User: How does this 84-residue minibinder sit on its target, a carrier domain-containing protein from Mycobacteriales?

Target: MTSHNIAFSEDLDLVFEAIESVATEELPELTPEAEIADLGYSSVQTLEFLTHIEEATGVRLPPRELVRVRTISDLAAVVRTHLTAELAG

Starting design: MEEYEKVIKKAKDIKVKEGLAIALSSGKNFIEAFAEFPSDVFDAFVDFFDAGSDKERKEFVRILKKHKDETLEALLKILKKENQ

Predicted starting complex, target first:
Amino acid sequence: MTSHNIAFSEDLDLVFEAIESVATEELPELTPEAEIADLGYSSVQTLEFLTHIEEATGVRLPPRELVRVRTISDLAAVVRTHLTAELAG
Amino acid sequence: MEEYEKVIKKAKDIKVKEGLAIALSSGKNFIEAFAEFPSDVFDAFVDFFDAGSDKERKEFVRILKKHKDETLEALLKILKKENQ
Repeated sequence: MTSHNIAFSEDLDLVFEAIESVATEELPELTPEAEIADLGYSSVQTLEFLTHIEEATGVRLPPRELVRVRTISDLAAVVRTHLTAELAG
Repeated sequence: MEEYEKVIKKAKDIKVKEGLAIALSSGKNFIEAFAEFPSDVFDAFVDFFDAGSDKERKEFVRILKKHKDETLEALLKILKKENQ
């Protein structure tokens, strides 16, 4: 089990990786504060990188939680929440 | 049967078809598009999306990416017919 700072950093890196994996054009700077809406992705590209995250982590990202996501760090927090719940269950 | 027809057949619920049409026709990313779904469409889409295996989801997304225009056209035709 890793510390909170290391675990969240790994979640952030995973989200960055997933977003980069579906890029067809040059992306803006990816930071934790970057807004997902500013990436210029279509709905299909968004579904694509979300499924990449689910495959890599083994957790499901419930769409009800995704509606509150605005930034990359928000998405990483959802990932962290579900990894913690999976480990606790 | 064409790949996109299989996707549409798998999305049996008319509300799921409606959600797909909104998402495919939107100029917004899927997370923002969710906020614009009617609540019953959102609930149906959540149930549909959660039911698939990881492999099925990946295949679903692949087909939508490849056949976006055909899928949207077929969905809109079905949805128009259901409203008559």

Advisor: It has no reliably predicted position on the target. All structures and changes in binding discussed here come from computation, not measurement. Each variant is compared with the incumbent, the best design so far, and every swap is in the binder.

User: Is R57->V an upgrade?

Advisor: R57 is in the binder's fifth helix, with no partners that can be assigned. The prediction is a downgrade, so arginine stays. The variant has no dependable pose either, which leaves the cause open.

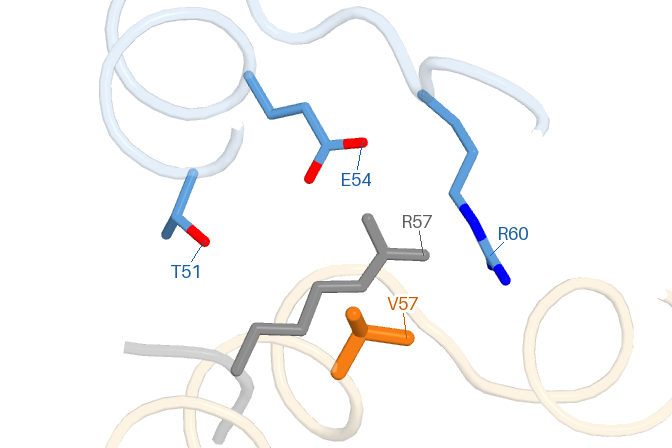
R57->V near target T51, E54 and R60, with the old side chain gray, the new one orange and target residues blue. These views use one predicted model apiece and draw its polar contacts as dashes; the text counts only contacts that most of the models share.

User: Does K58->R bring stronger binding than the incumbent's?

Advisor: K58 is next along that helix, its contacts equally uncertain. No, predicted binding roughly matches the incumbent's, and lysine is kept. Both residues are positive, which may explain the tie, though the placement remains unsettled.

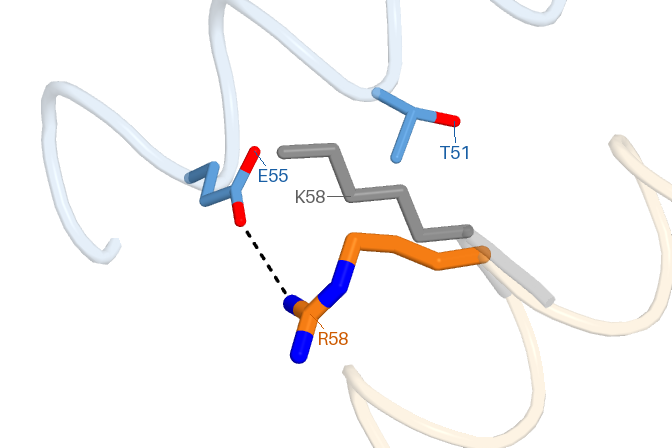
K58->R beside target T51 and E55.

User: Does N29->Q strengthen binding?

Advisor: N29 lies in a binder loop, without known partners. No, modelled binding gets weaker, and the swap is dropped. Glutamine carries the same amide one carbon farther out, but there is no trustworthy pose to show why that matters.

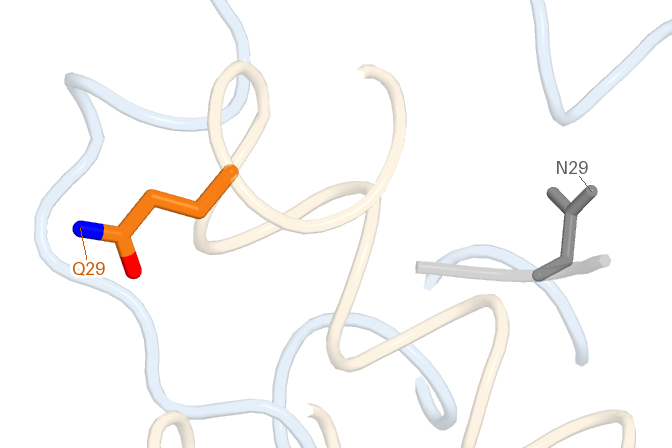
N29->Q, with the old binder laid onto the new pose and no target residue near enough to draw.

User: Does K65->M leave binding unchanged?

Advisor: K65 belongs to the fifth helix, and what it touches is unresolved. No, computed binding goes down, so lysine stays. Losing the positive charge could be the cost, although this complex is too uncertain to tell.

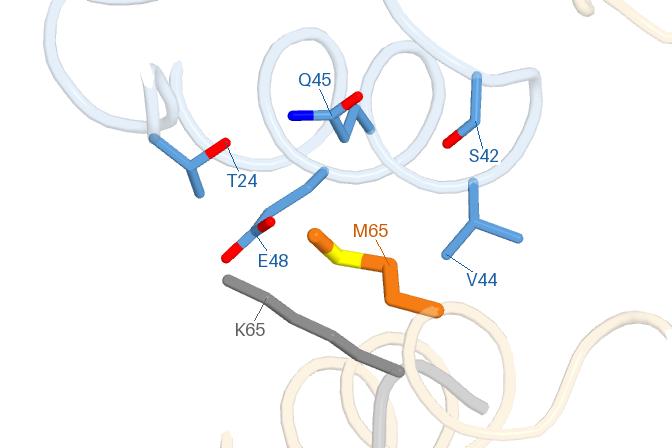
K65->M with target S42, V44, Q45 and E48.

User: Suppose F30->H were present. Would this be a poorer binder?

Advisor: F30 is in the third helix, again without reliable contacts. Yes, a poorer one is predicted, and the starting design remains the incumbent. Histidine is smaller and more polar, so it may bury less well, but no firm pose supports that guess.

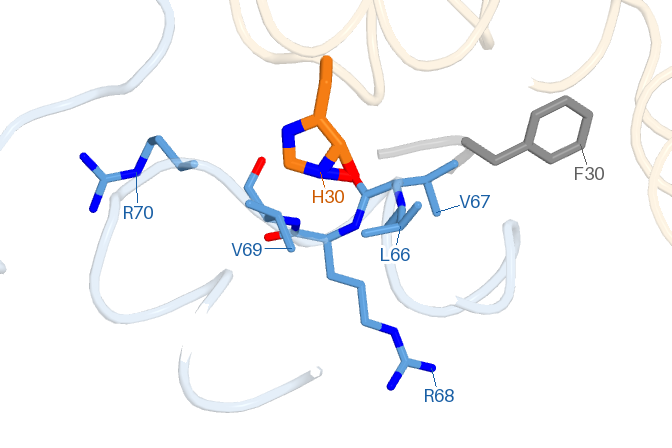
F30->H near target L66, V67 and V69, with the old binder laid onto the new pose.

User: Is D54->I an upgrade?

Advisor: Binder D54, in the fifth helix, has no assignable partners. Yes, this is a predicted upgrade, and it becomes the incumbent. The binder now has a credible pose, with I54 resting against target E54, G58, V59 and R60. A branched hydrocarbon probably suits that patch better than an acid, which target E54 could repel.

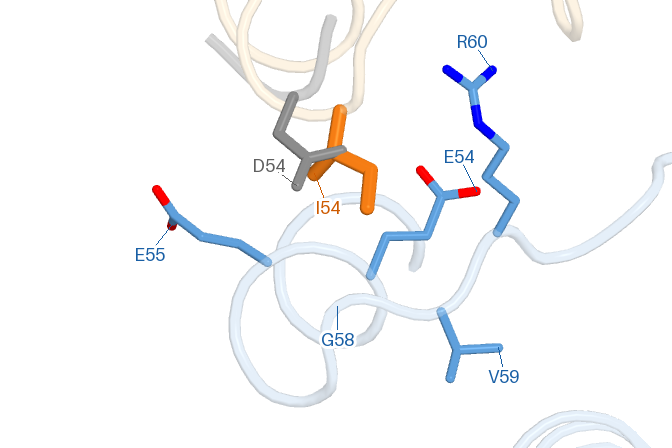
D54->I among target E54, E55, G58, V59 and R60.

User: Does F49->Y give stronger binding than the incumbent has?

Advisor: F49, in the fourth helix, only grazes target L47, R60 and P63. Yes, stronger binding is predicted, and the swap carries forward. Y49 settles against target P63, while binder I31 gains contact with target V67. Aromatic rings pack well on proline, so a better seating may be the reason; no hydrogen bond from the added hydroxyl is evident.

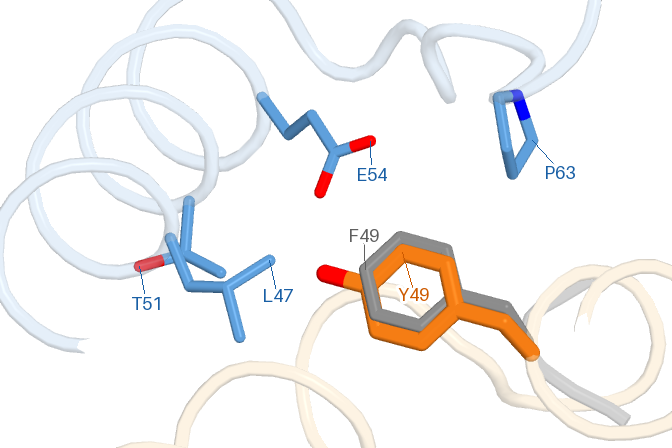
F49->Y with target L47, T51, E54 and P63.

User: Does R57->E strengthen binding to the target?

Advisor: In the incumbent, R57 forms a salt bridge with target E54 and a hydrogen bond to the backbone of target L61. It also lies against target E54 and R60, despite sharing the latter's charge. No, predicted binding gets far weaker, and the swap is rejected. The defined pose disappears, plausibly because glutamate repels target E54 and cannot donate that hydrogen bond.

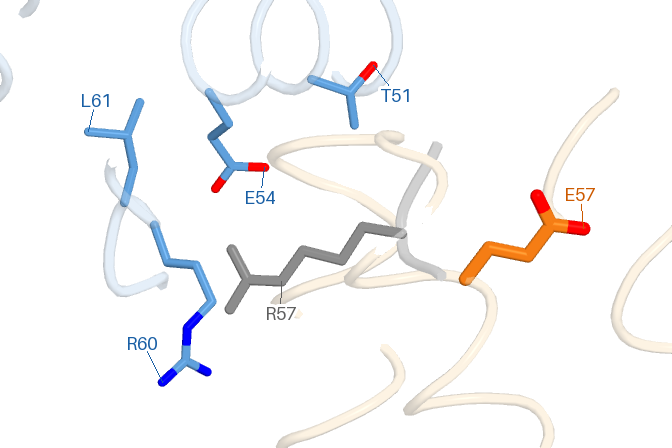
R57->E laid onto the earlier design's pose, beside target T51, E54, R60 and L61.

User: Does G52->M leave binding unchanged?

Advisor: G52, in the loop before the fifth helix, just brushes target R60. No, computed binding goes up, making this the incumbent. The backbone of M52 hydrogen-bonds to target R60, and binder E32 and Y49 gain packing on target A37 and L47, respectively. Methionine may help by restricting a flexible loop, since its side chain shows no packing on the target.

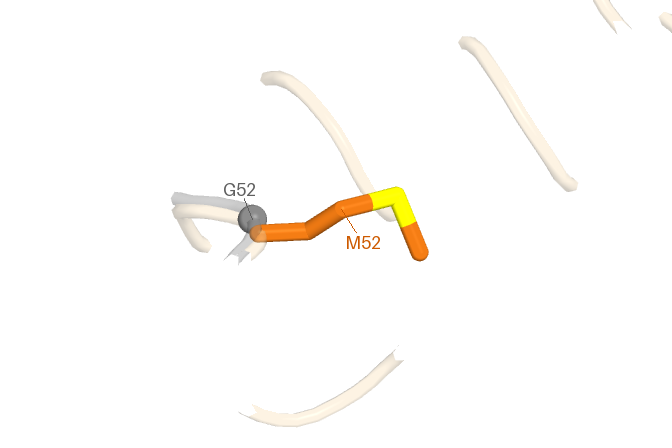
G52->M, with no target residue close enough to be shown.

User: Suppose the binder carried I54->E. Would it bind more poorly?

Advisor: I54 now covers target E54, E55, G58, V59 and R60. Yes, far more poorly in the prediction, so isoleucine stays. The new glutamate touches target E55 and hydrogen-bonds to its backbone, but gives up the rest of the patch. Binder R57 also loses its packing on target E54 and its bond to target L61. As with the original aspartate, an acid seems ill suited beside the target's glutamates.

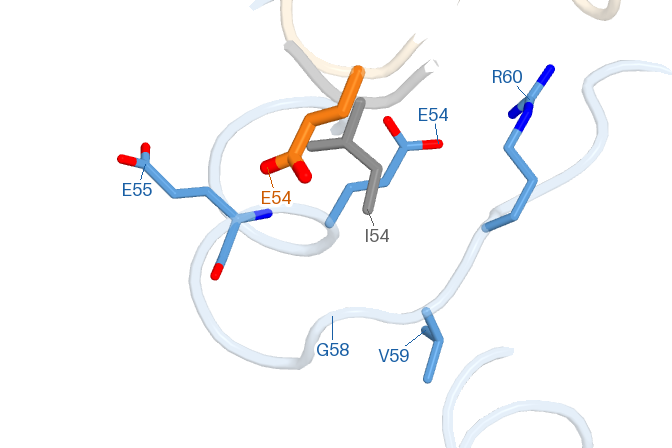
Binder I54->E among target E54, E55, G58, V59 and R60.

User: Is D50->Q an upgrade?

Advisor: D50, in the fourth helix, hydrogen-bonds through its backbone to target R60. No, the prediction is more of a sidegrade, and aspartate is retained. Q50 keeps that bond and adds contact with target P63. The useful interaction here probably belongs to the main chain, which either residue supplies.

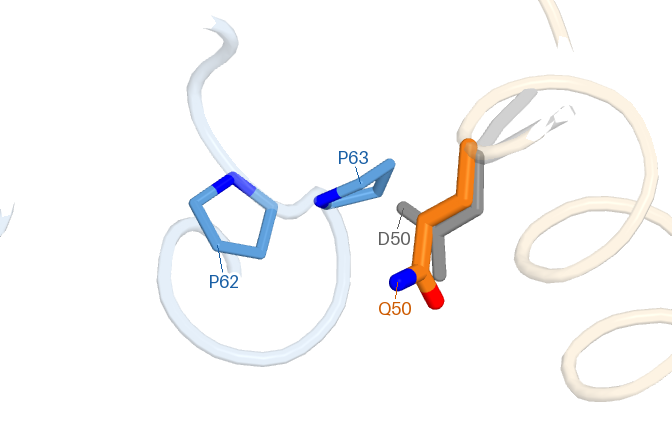
D50->Q next to target P62 and P63.

User: Does Y49->K produce stronger binding than the incumbent's?

Advisor: Y49 leans on target L47 and P63. No, modelled binding weakens sharply, and tyrosine stays. K49 trades that packing for a salt bridge with target E54. Contacts shift elsewhere too: binder F42 and V46 meet target P63, while binder N29 loses its backbone bond to target Y41. A new charge pair apparently cannot replace a ring covering nonpolar surface.

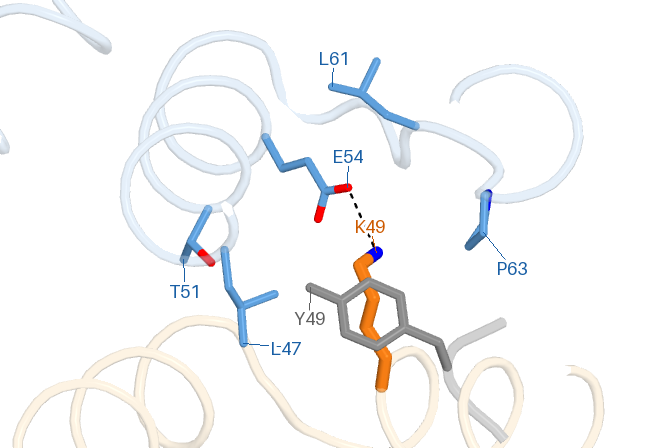
Y49->K with target L47, T51, E54, L61 and P63.

User: Does K68->Q strengthen binding?

Advisor: K68, in the fifth helix, makes no lasting contact with the target. Yes, the swap is predicted to strengthen binding, and it joins the incumbent. Q68 only skims target V44, so the contacts do little to explain the gain.

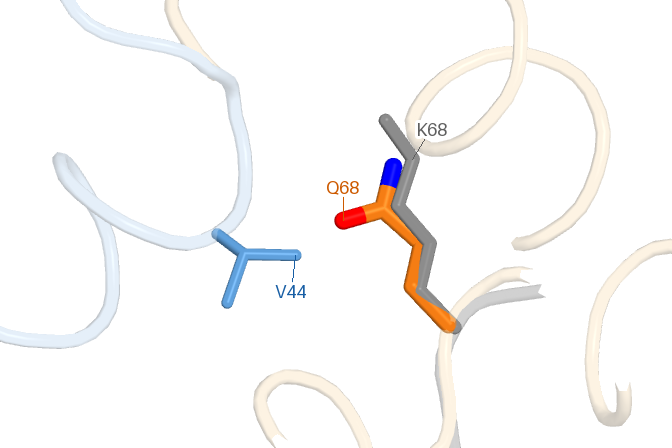
K68->Q near target V44.

User: Is binding unchanged by A23->L?

Advisor: A23, in the second helix, makes a backbone hydrogen bond to target S43. Yes, computed binding is essentially unchanged, so alanine remains. L23 packs against that serine instead, while binder F30 reaches target L50 and binder V61 reaches target T51. The added packing may simply offset the missing bond.

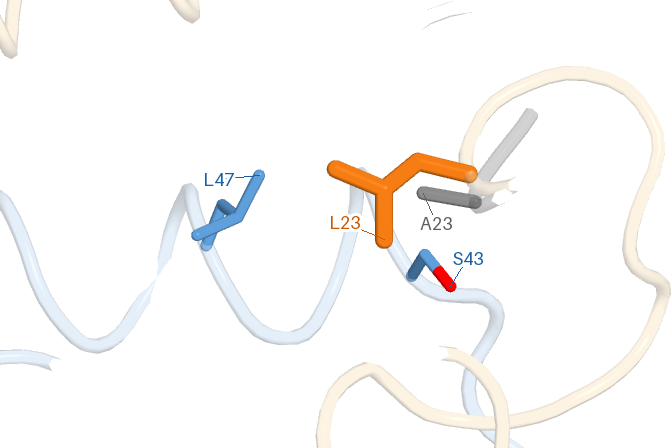
A23->L beside target S43 and L47.

User: Suppose L64->F were present. Would the design be a poorer binder?

Advisor: Binder L64, in the fifth helix, has only glancing contact with target V44. Yes, a much poorer one is predicted, and leucine is kept. The phenylalanine hardly reaches that valine either, and binder N29 gains contact with target T46. Neither accounts for the drop; perhaps the bulky ring disturbs the binder's own helix packing.

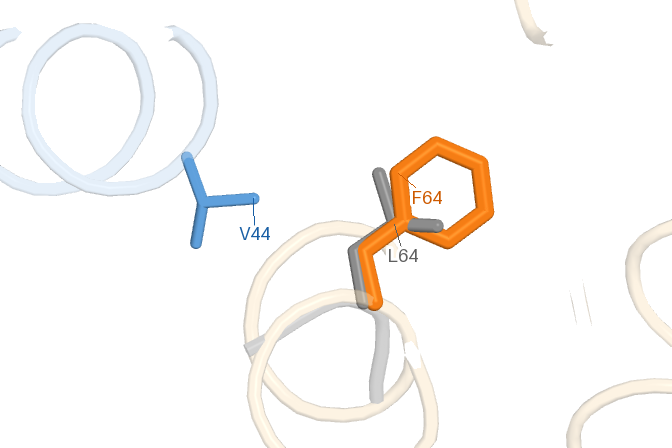
L64->F near target V44.

User: Would N29->S be an upgrade?

Advisor: N29 now pairs its backbone with that of target Y41. No, it is a predicted sidegrade and is not adopted. S29 makes the same hydrogen bond, which likely explains the tolerance. Side-chain length may still matter, since glutamine fared worse in the starting design.

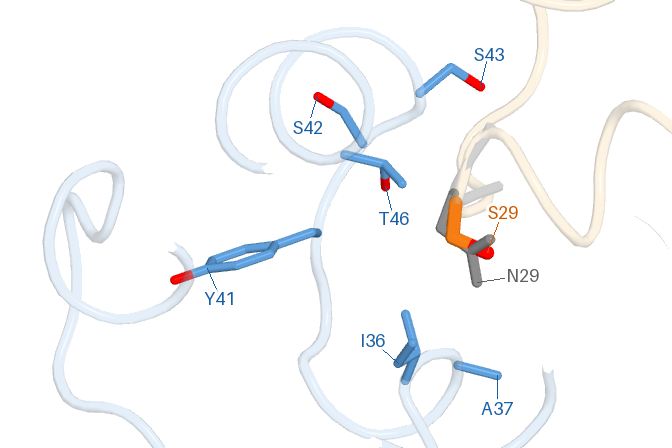
N29->S with target I36, A37, Y41, S42, S43 and T46.

User: Does R57->Q bring about stronger binding than the incumbent's?

Advisor: R57 still holds its salt bridge to target E54 and its bond to the backbone of target L61. No, predicted binding weakens, so arginine stays. Q57 hydrogen-bonds to target T51, E54 and R60, but both of those earlier links are gone, and binder I54 slips off target V59. With valine and glutamate also losing, this position seems to need arginine's charge and reach.

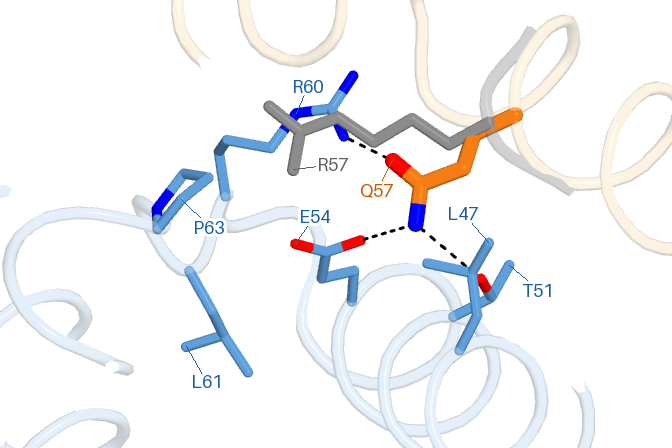
R57->Q among target T51, E54, R60 and L61.

User: Does F34->L strengthen the binder's hold on the target?

Advisor: F34, in the third helix, sits against target P63 and V67. Yes, modelled binding strengthens, and the swap is carried forward. L34 keeps the same partners, and binder N29 gains packing on target T46. The smaller nonpolar side chain may fit more comfortably. The T46 contact alone is a doubtful explanation, because it also appears with L64->F.

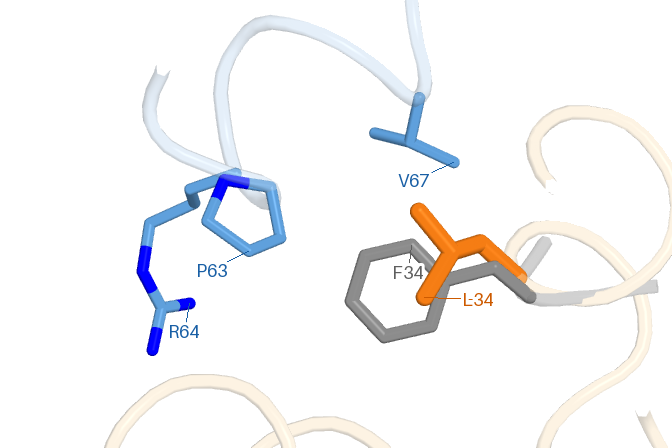
F34->L beside target P63, R64 and V67.

User: Does A23->F leave binding unchanged?

Advisor: A23 still offers just its backbone bond to target S43. No, predicted binding goes down, and alanine stays. F23 keeps that bond and presses against target S43, V44 and L47, yet binder N29 loses its backbone pairing with target Y41. Leucine is tolerated here, so the larger, rigid ring may be enough to displace the nearby loop.

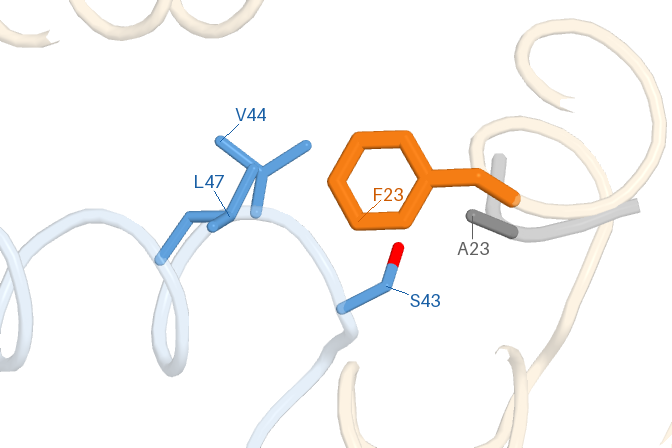
A23->F with target S43, V44 and L47.

User: Which design is best overall?

Advisor: The one carrying F34->L/F49->Y/G52->M/D54->I/K68->Q. It is predicted to bind far better than the start, with a confidently modelled interface.

Final design: MEEYEKVIKKAKDIKVKEGLAIALSSGKNFIEALAEFPSDVFDAFVDFYDAMSIKERKEFVRILKKHQDETLEALLKILKKENQ

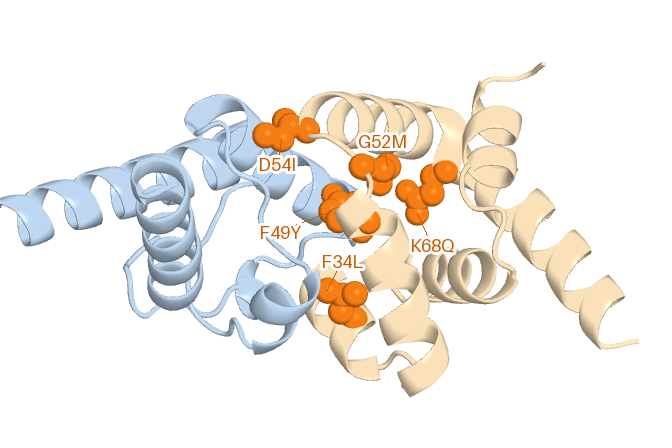
The whole final complex, with the target pale blue, the binder pale orange and side chains that differ from the start as orange spheres.

User: What does this target want from a binder?

Advisor: The predictions favor nonpolar packing supported by well-placed charges. They prefer isoleucine at binder position 54, against the target patch around G58 and V59, and arginine at 57, reaching target E54 and the L61 backbone. Tyrosine at 49 suits target L47 and P63, and leucine at 34 suits target P63 and V67. Binder F30, I31, F42 and V61 extend the packing, though of these only F30 is tested by a swap.

In the final model, binder K58, K65 and D43 form salt bridges with target E55, E48 and R64, respectively. Backbone hydrogen bonds tie binder positions 23, 28 and 29 to target S43 or Y41, and positions 50 and 52 to target R60. Methionine at 52 and glutamine at 68 are also favored, possibly for indirect reasons.

The predictions argue against acids at binder positions 54 and 57, removing the positive charge at 57 or 65, lysine at 49, histidine at 30, glutamine at 29, and phenylalanine at 23 or 64. They tend to favor extra contacts only when the existing packing, salt bridges and backbone bonds survive.